Researcher: The target is small ribosomal subunit protein uS10 from Candidatus Karelsulcia muelleri: MLNYKIKIKAFDGFVLNISVIQIMNYISKNNIKGNGPIHLPTKKKIYTILRSPHVHKKSREQFKLYIHQRFFFVYNVKYNVLKKIYIPSCVKLEITKIC

The starting design is a nanobody: QVQLVESGGSLVQPGGSLRLSCAASGRTSNLNTMGWFRQAPGKEREFVAAISLDGGRTNYADSAKGRFTLSRDNTKNTVYLQMNSLKPDDTAVYYCAAQWFNLTEFPEAYFPYWGQGTQVTVSS

Folding the sequences together gives this model.
Amino acid sequence: MLNYKIKIKAFDGFVLNISVIQIMNYISKNNIKGNGPIHLPTKKKIYTILRSPHVHKKSREQFKLYIHQRFFFVYNVKYNVLKKIYIPSCVKLEITKIC
Amino acid sequence: QVQLVESGGSLVQPGGSLRLSCAASGRTSNLNTMGWFRQAPGKEREFVAAISLDGGRTNYADSAKGRFTLSRDNTKNTVYLQMNSLKPDDTAVYYCAAQWFNLTEFPEAYFPYWGQGTQVTVSS
């Protein structure tokens, strides 16, 4: 049994909050000790694209993507228990061992 | 299984004080957050206060700050809500809630364990 950091990311804050609730419900059902949810700063990614190589430079467009993030620390748990966490497919789940 | 039993709800006059208690029983060794919510007639349940059981850290809703004090007795797995300067707007059913996880925010959906509620009425 080991300690883990569980990190979740999504482009939609509402979907991320649903995932937080799903993880908390799973944690409660399995008697897992832990801390969180802890808010990470929302990351803003800016992508600049040109509409066409032949268009005026004022035709550039920027796309802003906001990455919402939360993490939890969980203690003294088997990895097999954590990998059964169910969340929406548009939410990225990362499980990292803590040394 | 965790069971929560509230007590101390009563009728009090405006400006009065009341102390609520919530006793946890069952598999309580891993509880890390206990708190209070309230529900006034016709309104949604709202957060009042919560305490971290491992660090003693307290959090209060804006409506409770300065008037309510949350404390605990680790030997009895019991938390207390001291309510002072009570107003008619404080009239509600007060619910105890608990979570195994050490929470940093307190939406009601984060709490799997709830008591039955205790009625607090503030009326002249």

How does it sit?

Modeller: Mostly through CDR3. Numbering each chain sequentially, without an antibody scheme, binder F101 rests among target M24, I27 and F72, while binder N102 pairs its backbone with target G34 and G36. Binder Y110 covers target V20, I21, M24 and P37. All structures and changes in binding here come from computation, not measurement. Each candidate is compared with the template, the best design so far.

Researcher: What does F101→W/N102→R do to the nanobody?

Modeller: It ranks far lower. No reliable pose emerges, so there are no new contacts to compare. Tryptophan may be too large for the phenylalanine's site, but the arginine could also be responsible.

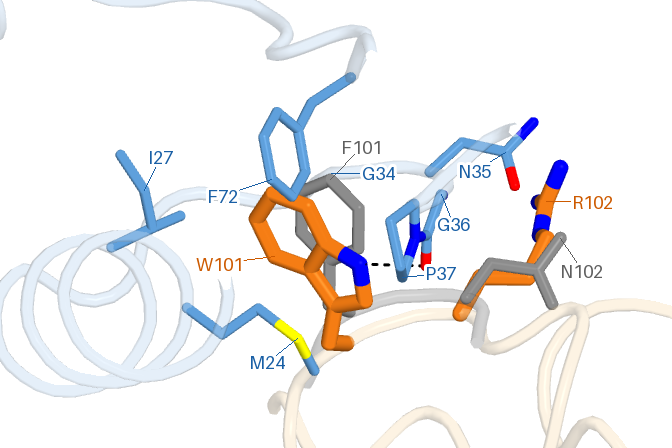
F101→W/N102→R near target M24, G34 and F72, with old side chains gray, new ones orange and target residues blue. Dashes in these pictures mark polar contacts in a single prediction; the text follows the consensus of the predictions, so the two can differ.

Researcher: And W100→N/N102→T?

Modeller: This candidate ranks far higher and becomes the template. Binder W100 lay against target S28 and N31; the smaller asparagine keeps S28 and hydrogen-bonds to the backbone of target I32. Threonine preserves the backbone pairing. Binder N30 and Y113 gain bonds to the target backbone while T104 loses one, so shedding bulk may let the loops settle differently.

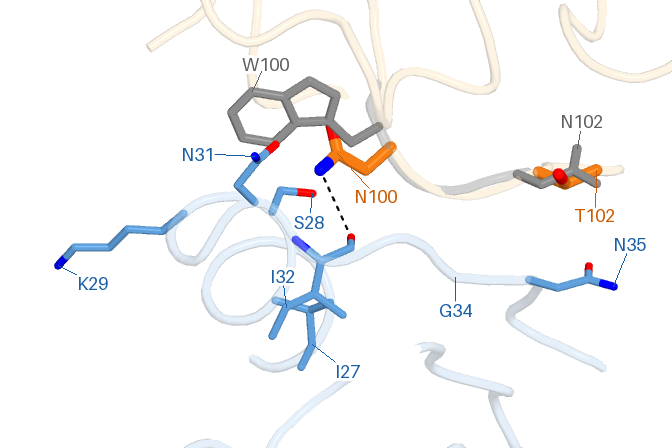
W100→N/N102→T beside target S28, I32 and N35.

Researcher: How about F101→V/Y113→F?

Modeller: It ranks lower. Valine still meets target M24 and I27 but falls short of F72 and V74. Phenylalanine lacks the hydroxyl that bonded to the backbone of target S28. Either loss could matter.

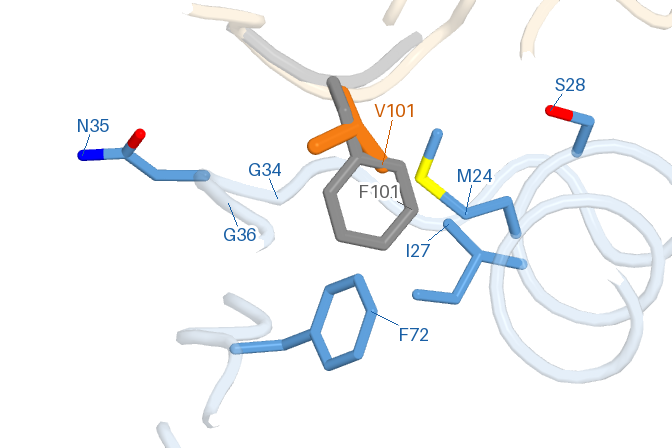
F101→V among target M24, I27 and F72.

Researcher: What comes of A109→I/Y110→E?

Modeller: A far lower rank. Isoleucine touches target I21 as alanine did, but glutamate only grazes I21 and N25, giving up tyrosine's cover of V20, M24 and P37. A charge probably suits that nonpolar patch poorly.

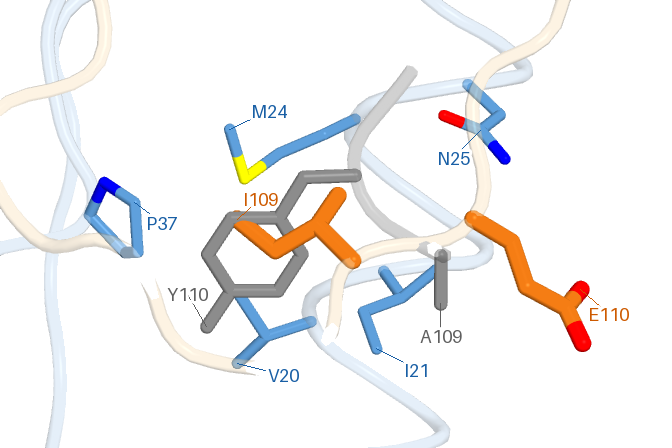
A109→I/Y110→E by target V20, I21, M24 and P37.

Researcher: Where does R27→L/L103→Y/Y113→E rank?

Modeller: Far lower. In the template, the arginine touches target N31, the leucine skims M24, G36 and P37, and the tyrosine bonds to S28. The candidate cannot be placed with confidence, leaving the cause open.

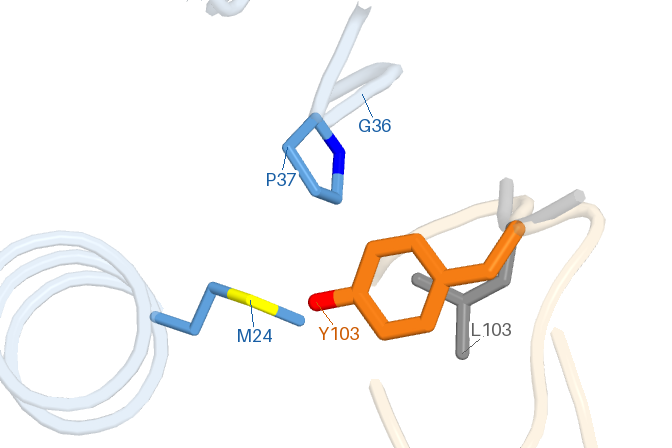
L103→Y near target M24, G36 and P37.

Researcher: And T104→Y/F106→Y/A109→E?

Modeller: That ranks higher and is the new template. Threonine only brushed target P37, whereas binder Y104 lies against target N35 and G36 and hydrogen-bonds to N35. Binder position 106 still has no lasting contact, and 109 stays on target I21. The added contact may help, but no edit is isolated.

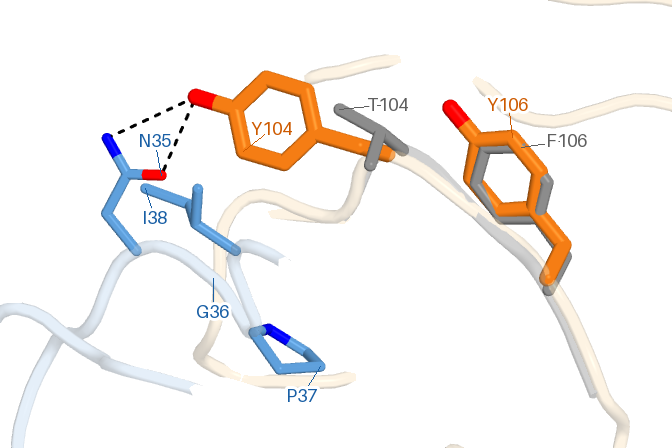
T104→Y/F106→Y with target N35, G36 and I38.

Researcher: What about Y104→H/Y113→H?

Modeller: The rank is about the same, so the template stays. Histidine at 104 keeps the bond to target N35. Binder H113 loses hold of target S28, and binder Q1 loses its bond to target K29, suggesting that both bonds are dispensable.

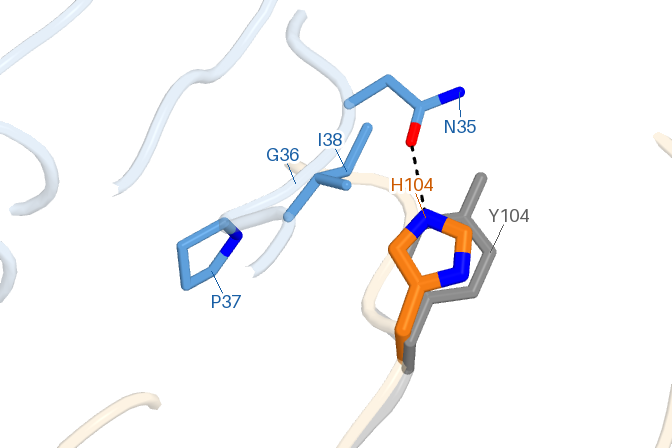
Y104→H beside target N35 and G36.

Researcher: How does N32→A/Q99→T fare?

Modeller: It ranks higher, and both edits carry forward. Alanine retains contact with target K33. Threonine gives up glutamine's contact with target M24 and its bond to S28, but neighbouring binder N100 gains bonds to target S28 and rests against I32. Shorter side chains may let that part of the loop seat better.

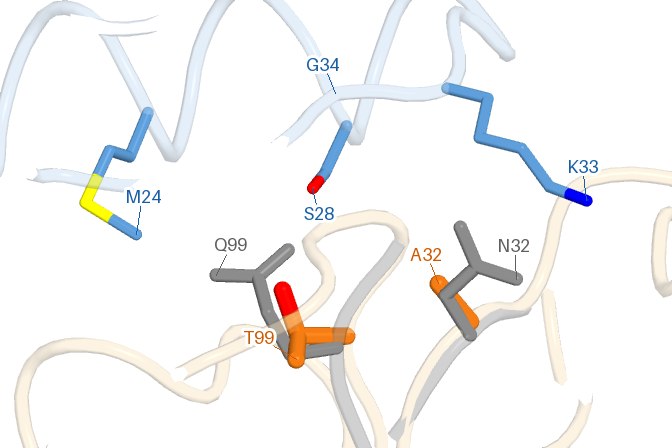
N32→A/Q99→T near target M24, S28 and K33.

Researcher: And L31→W/F101→I?

Modeller: This one ranks far lower. Binder position 31 hardly reaches target K33 either way. Isoleucine keeps target M24 and I27 but misses F72, and binder R27 and N30 lose target N31. The missing ring is a plausible cause, though the shift in CDR1 may contribute.

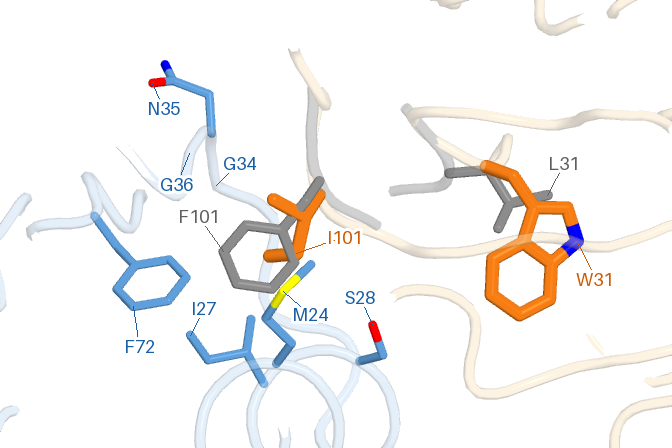
L31→W/F101→I with target M24, I27 and F72.

Researcher: What happens with Y104→K/E109→M?

Modeller: The rank hardly moves. Lysine drops tyrosine's contacts with target N35, G36 and I38, while methionine takes glutamate's place on I21. The tyrosine seems less important than its contacts suggest.

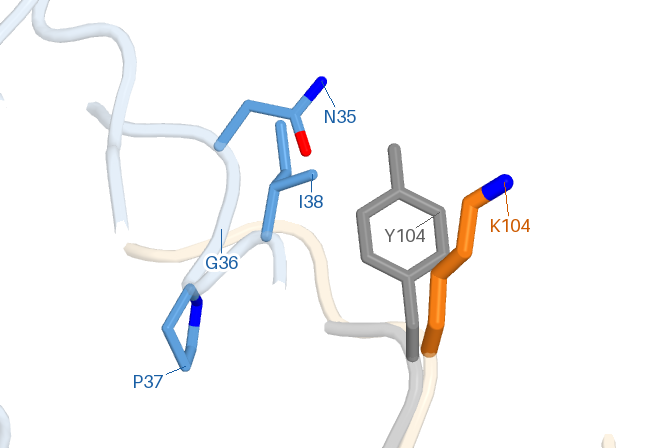
Y104→K beside target N35, G36 and I38.

Researcher: And with R27→V/L103→W?

Modeller: The candidate ranks lower. Valine still touches target N31. Tryptophan makes more contact than leucine, lying along target G36, P37 and I38 and bonding to the P37 backbone. However, binder T102 and Y104 lose their contacts with target N35, so the large ring may displace its neighbours.

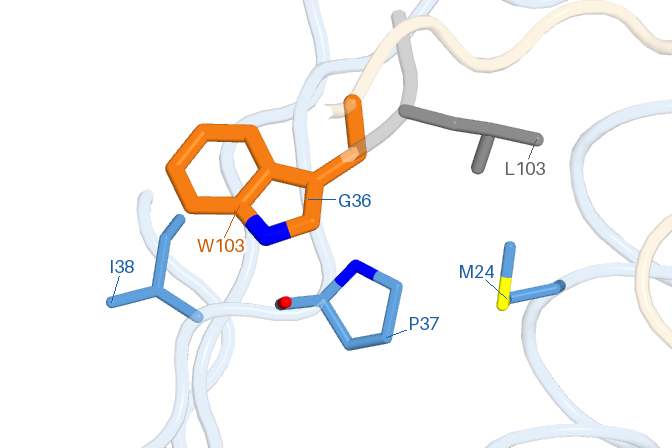
L103→W near target G36, P37 and I38.

Researcher: How does Y104→S/E109→F compare?

Modeller: It ranks about level with the template. Serine keeps none of tyrosine's steady contacts, and phenylalanine meets target I21, which binder Y110 no longer touches. Both edited positions appear to accept very different chemistry.

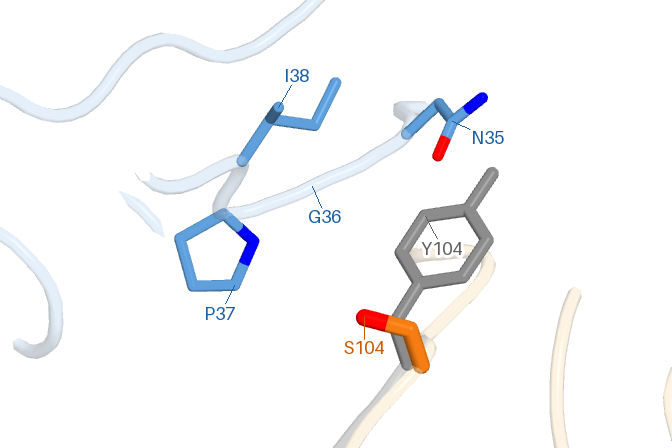
Y104→S by target N35, G36 and I38.

Researcher: What of T102→N/Y104→R?

Modeller: Its rank is essentially unchanged. Asparagine pairs with target G34 and G36 just as threonine does, as expected for bonds made through the backbone. Arginine keeps tyrosine's bond to target N35 and its contact with I38.

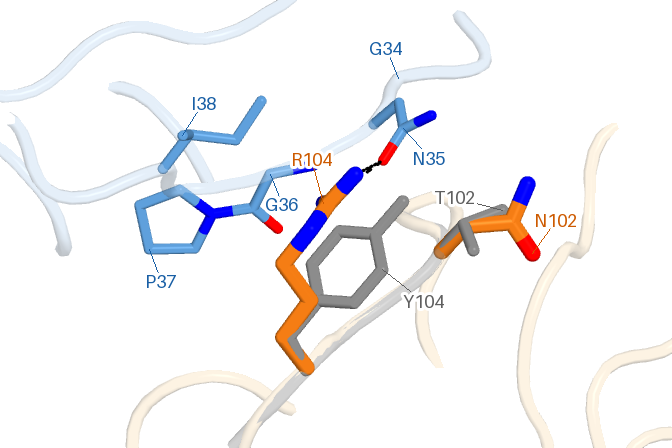
T102→N/Y104→R along target G34, N35, G36 and I38.

Researcher: And Y110→W/Y113→F?

Modeller: It ranks neither clearly higher nor lower. Tryptophan covers target M24 and P37 and trades I21 for V20, so another aromatic ring seems to serve on this patch. Phenylalanine loses the bond to target S28 but lies against S28 and K29.

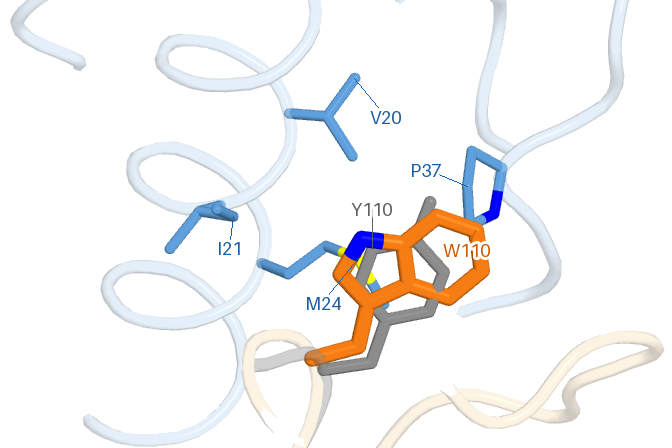
Y110→W by target V20, I21, M24 and P37.

Researcher: What does L103→R/Y104→R give?

Modeller: A candidate that ranks far lower. Binder R103 presses on target G36 and P37, which leucine only skimmed. Binder R104 has no stable contact, and E105 loses its bond to target H39. Since arginine at 104 was tolerated in another pairing, I suspect the edit at 103, or the two adjacent positive charges.

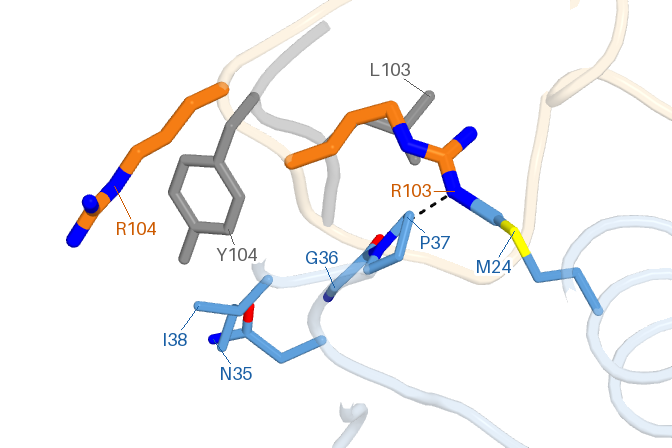
L103→R/Y104→R near target N35, G36 and P37.

Researcher: How about N30→Q/N100→L?

Modeller: It ranks about the same. Glutamine touches target N31 without the former hydrogen bond. Leucine cannot make asparagine's side-chain bonds, but it fits against target S28, N31 and I32 and keeps the backbone bond to G34. Fit may count for more than polarity at binder position 100.

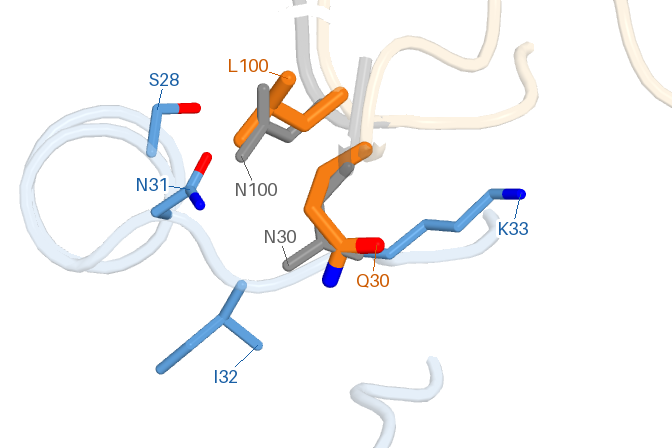
N30→Q/N100→L beside target S28, N31 and I32.

Researcher: And L31→A/F101→L/Y113→W?

Modeller: That ranks far lower. Alanine loses a faint contact with target K33, tryptophan touches S28 without bonding, and binder R27 and N30 again let go of target N31. Leucine reaches the same target residues as phenylalanine, including F72, so the contacts at 101 do not explain the drop. The flat ring's shape may matter.

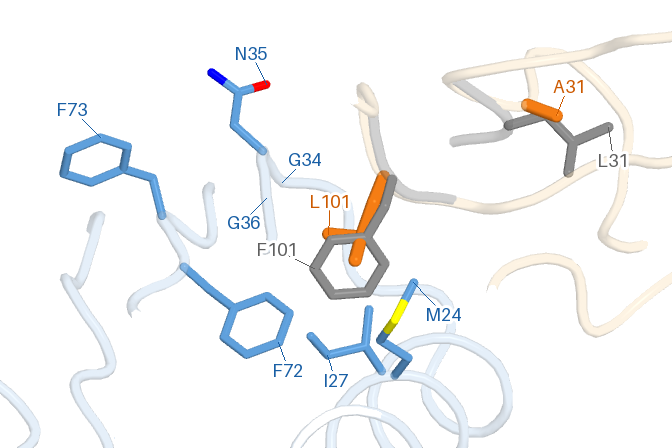
L31→A/F101→L with target M24, I27 and F72.

Researcher: Where does L103→P/Y104→K/E105→P land?

Modeller: Lower than the template. Binder position 103 remains in light contact, but 104 loses target N35, G36 and I38, and 105 loses target H39. Binder T102 also loses its backbone bond to target G36. Proline restricts the backbone, so two of them may bend the loop out of its pairing.

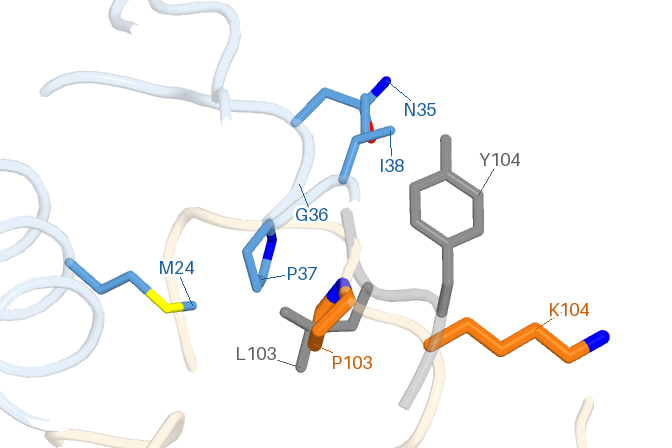
L103→P/Y104→K near target N35, G36 and P37.

Researcher: Which design is best overall?

Modeller: The template carrying N32→A/Q99→T/W100→N/N102→T/T104→Y/F106→Y/A109→E. It ranks far higher than the start, and its interface is predicted with confidence. Its sequence is: QVQLVESGGSLVQPGGSLRLSCAASGRTSNLATMGWFRQAPGKEREFVAAISLDGGRTNYADSAKGRFTLSRDNTKNTVYLQMNSLKPDDTAVYYCAATNFTLYEYPEEYFPYWGQGTQVTVSS

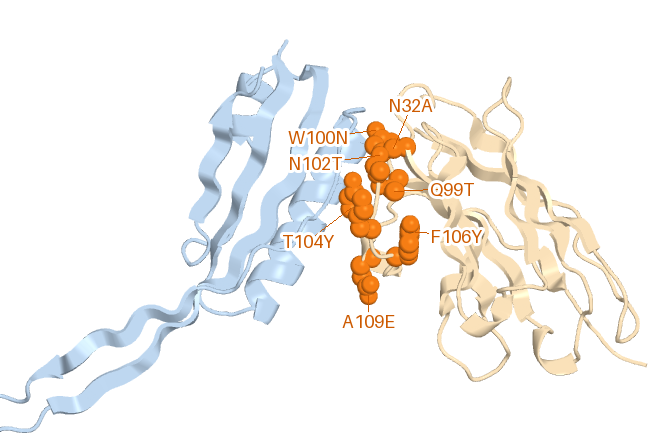
The final complex, with the target pale blue, the binder pale orange and side chains that differ from the start as orange spheres.

Researcher: What does this target want from a binder?

Modeller: The predictions favor two aromatic anchors and a paired backbone, though the edits came in groups, so each position's role is an inference. Binder 101 is best left as phenylalanine against target M24, I27 and F72, since every candidate replacing it ranks lower. Binder 110 suits tyrosine or tryptophan over target M24 and P37. Threonine or asparagine at binder 102 maintains the pairing with target G34 and G36.

Around that core, they favor asparagine or leucine at binder 100, small residues at 32 and 99, leucine at 103, and glutamate at 105 facing target H39. Binder positions 104, 109 and 113 tolerate a variety of side chains. The predictions argue against glutamate at 110, large rings or arginine at 103, and prolines just after the paired backbone.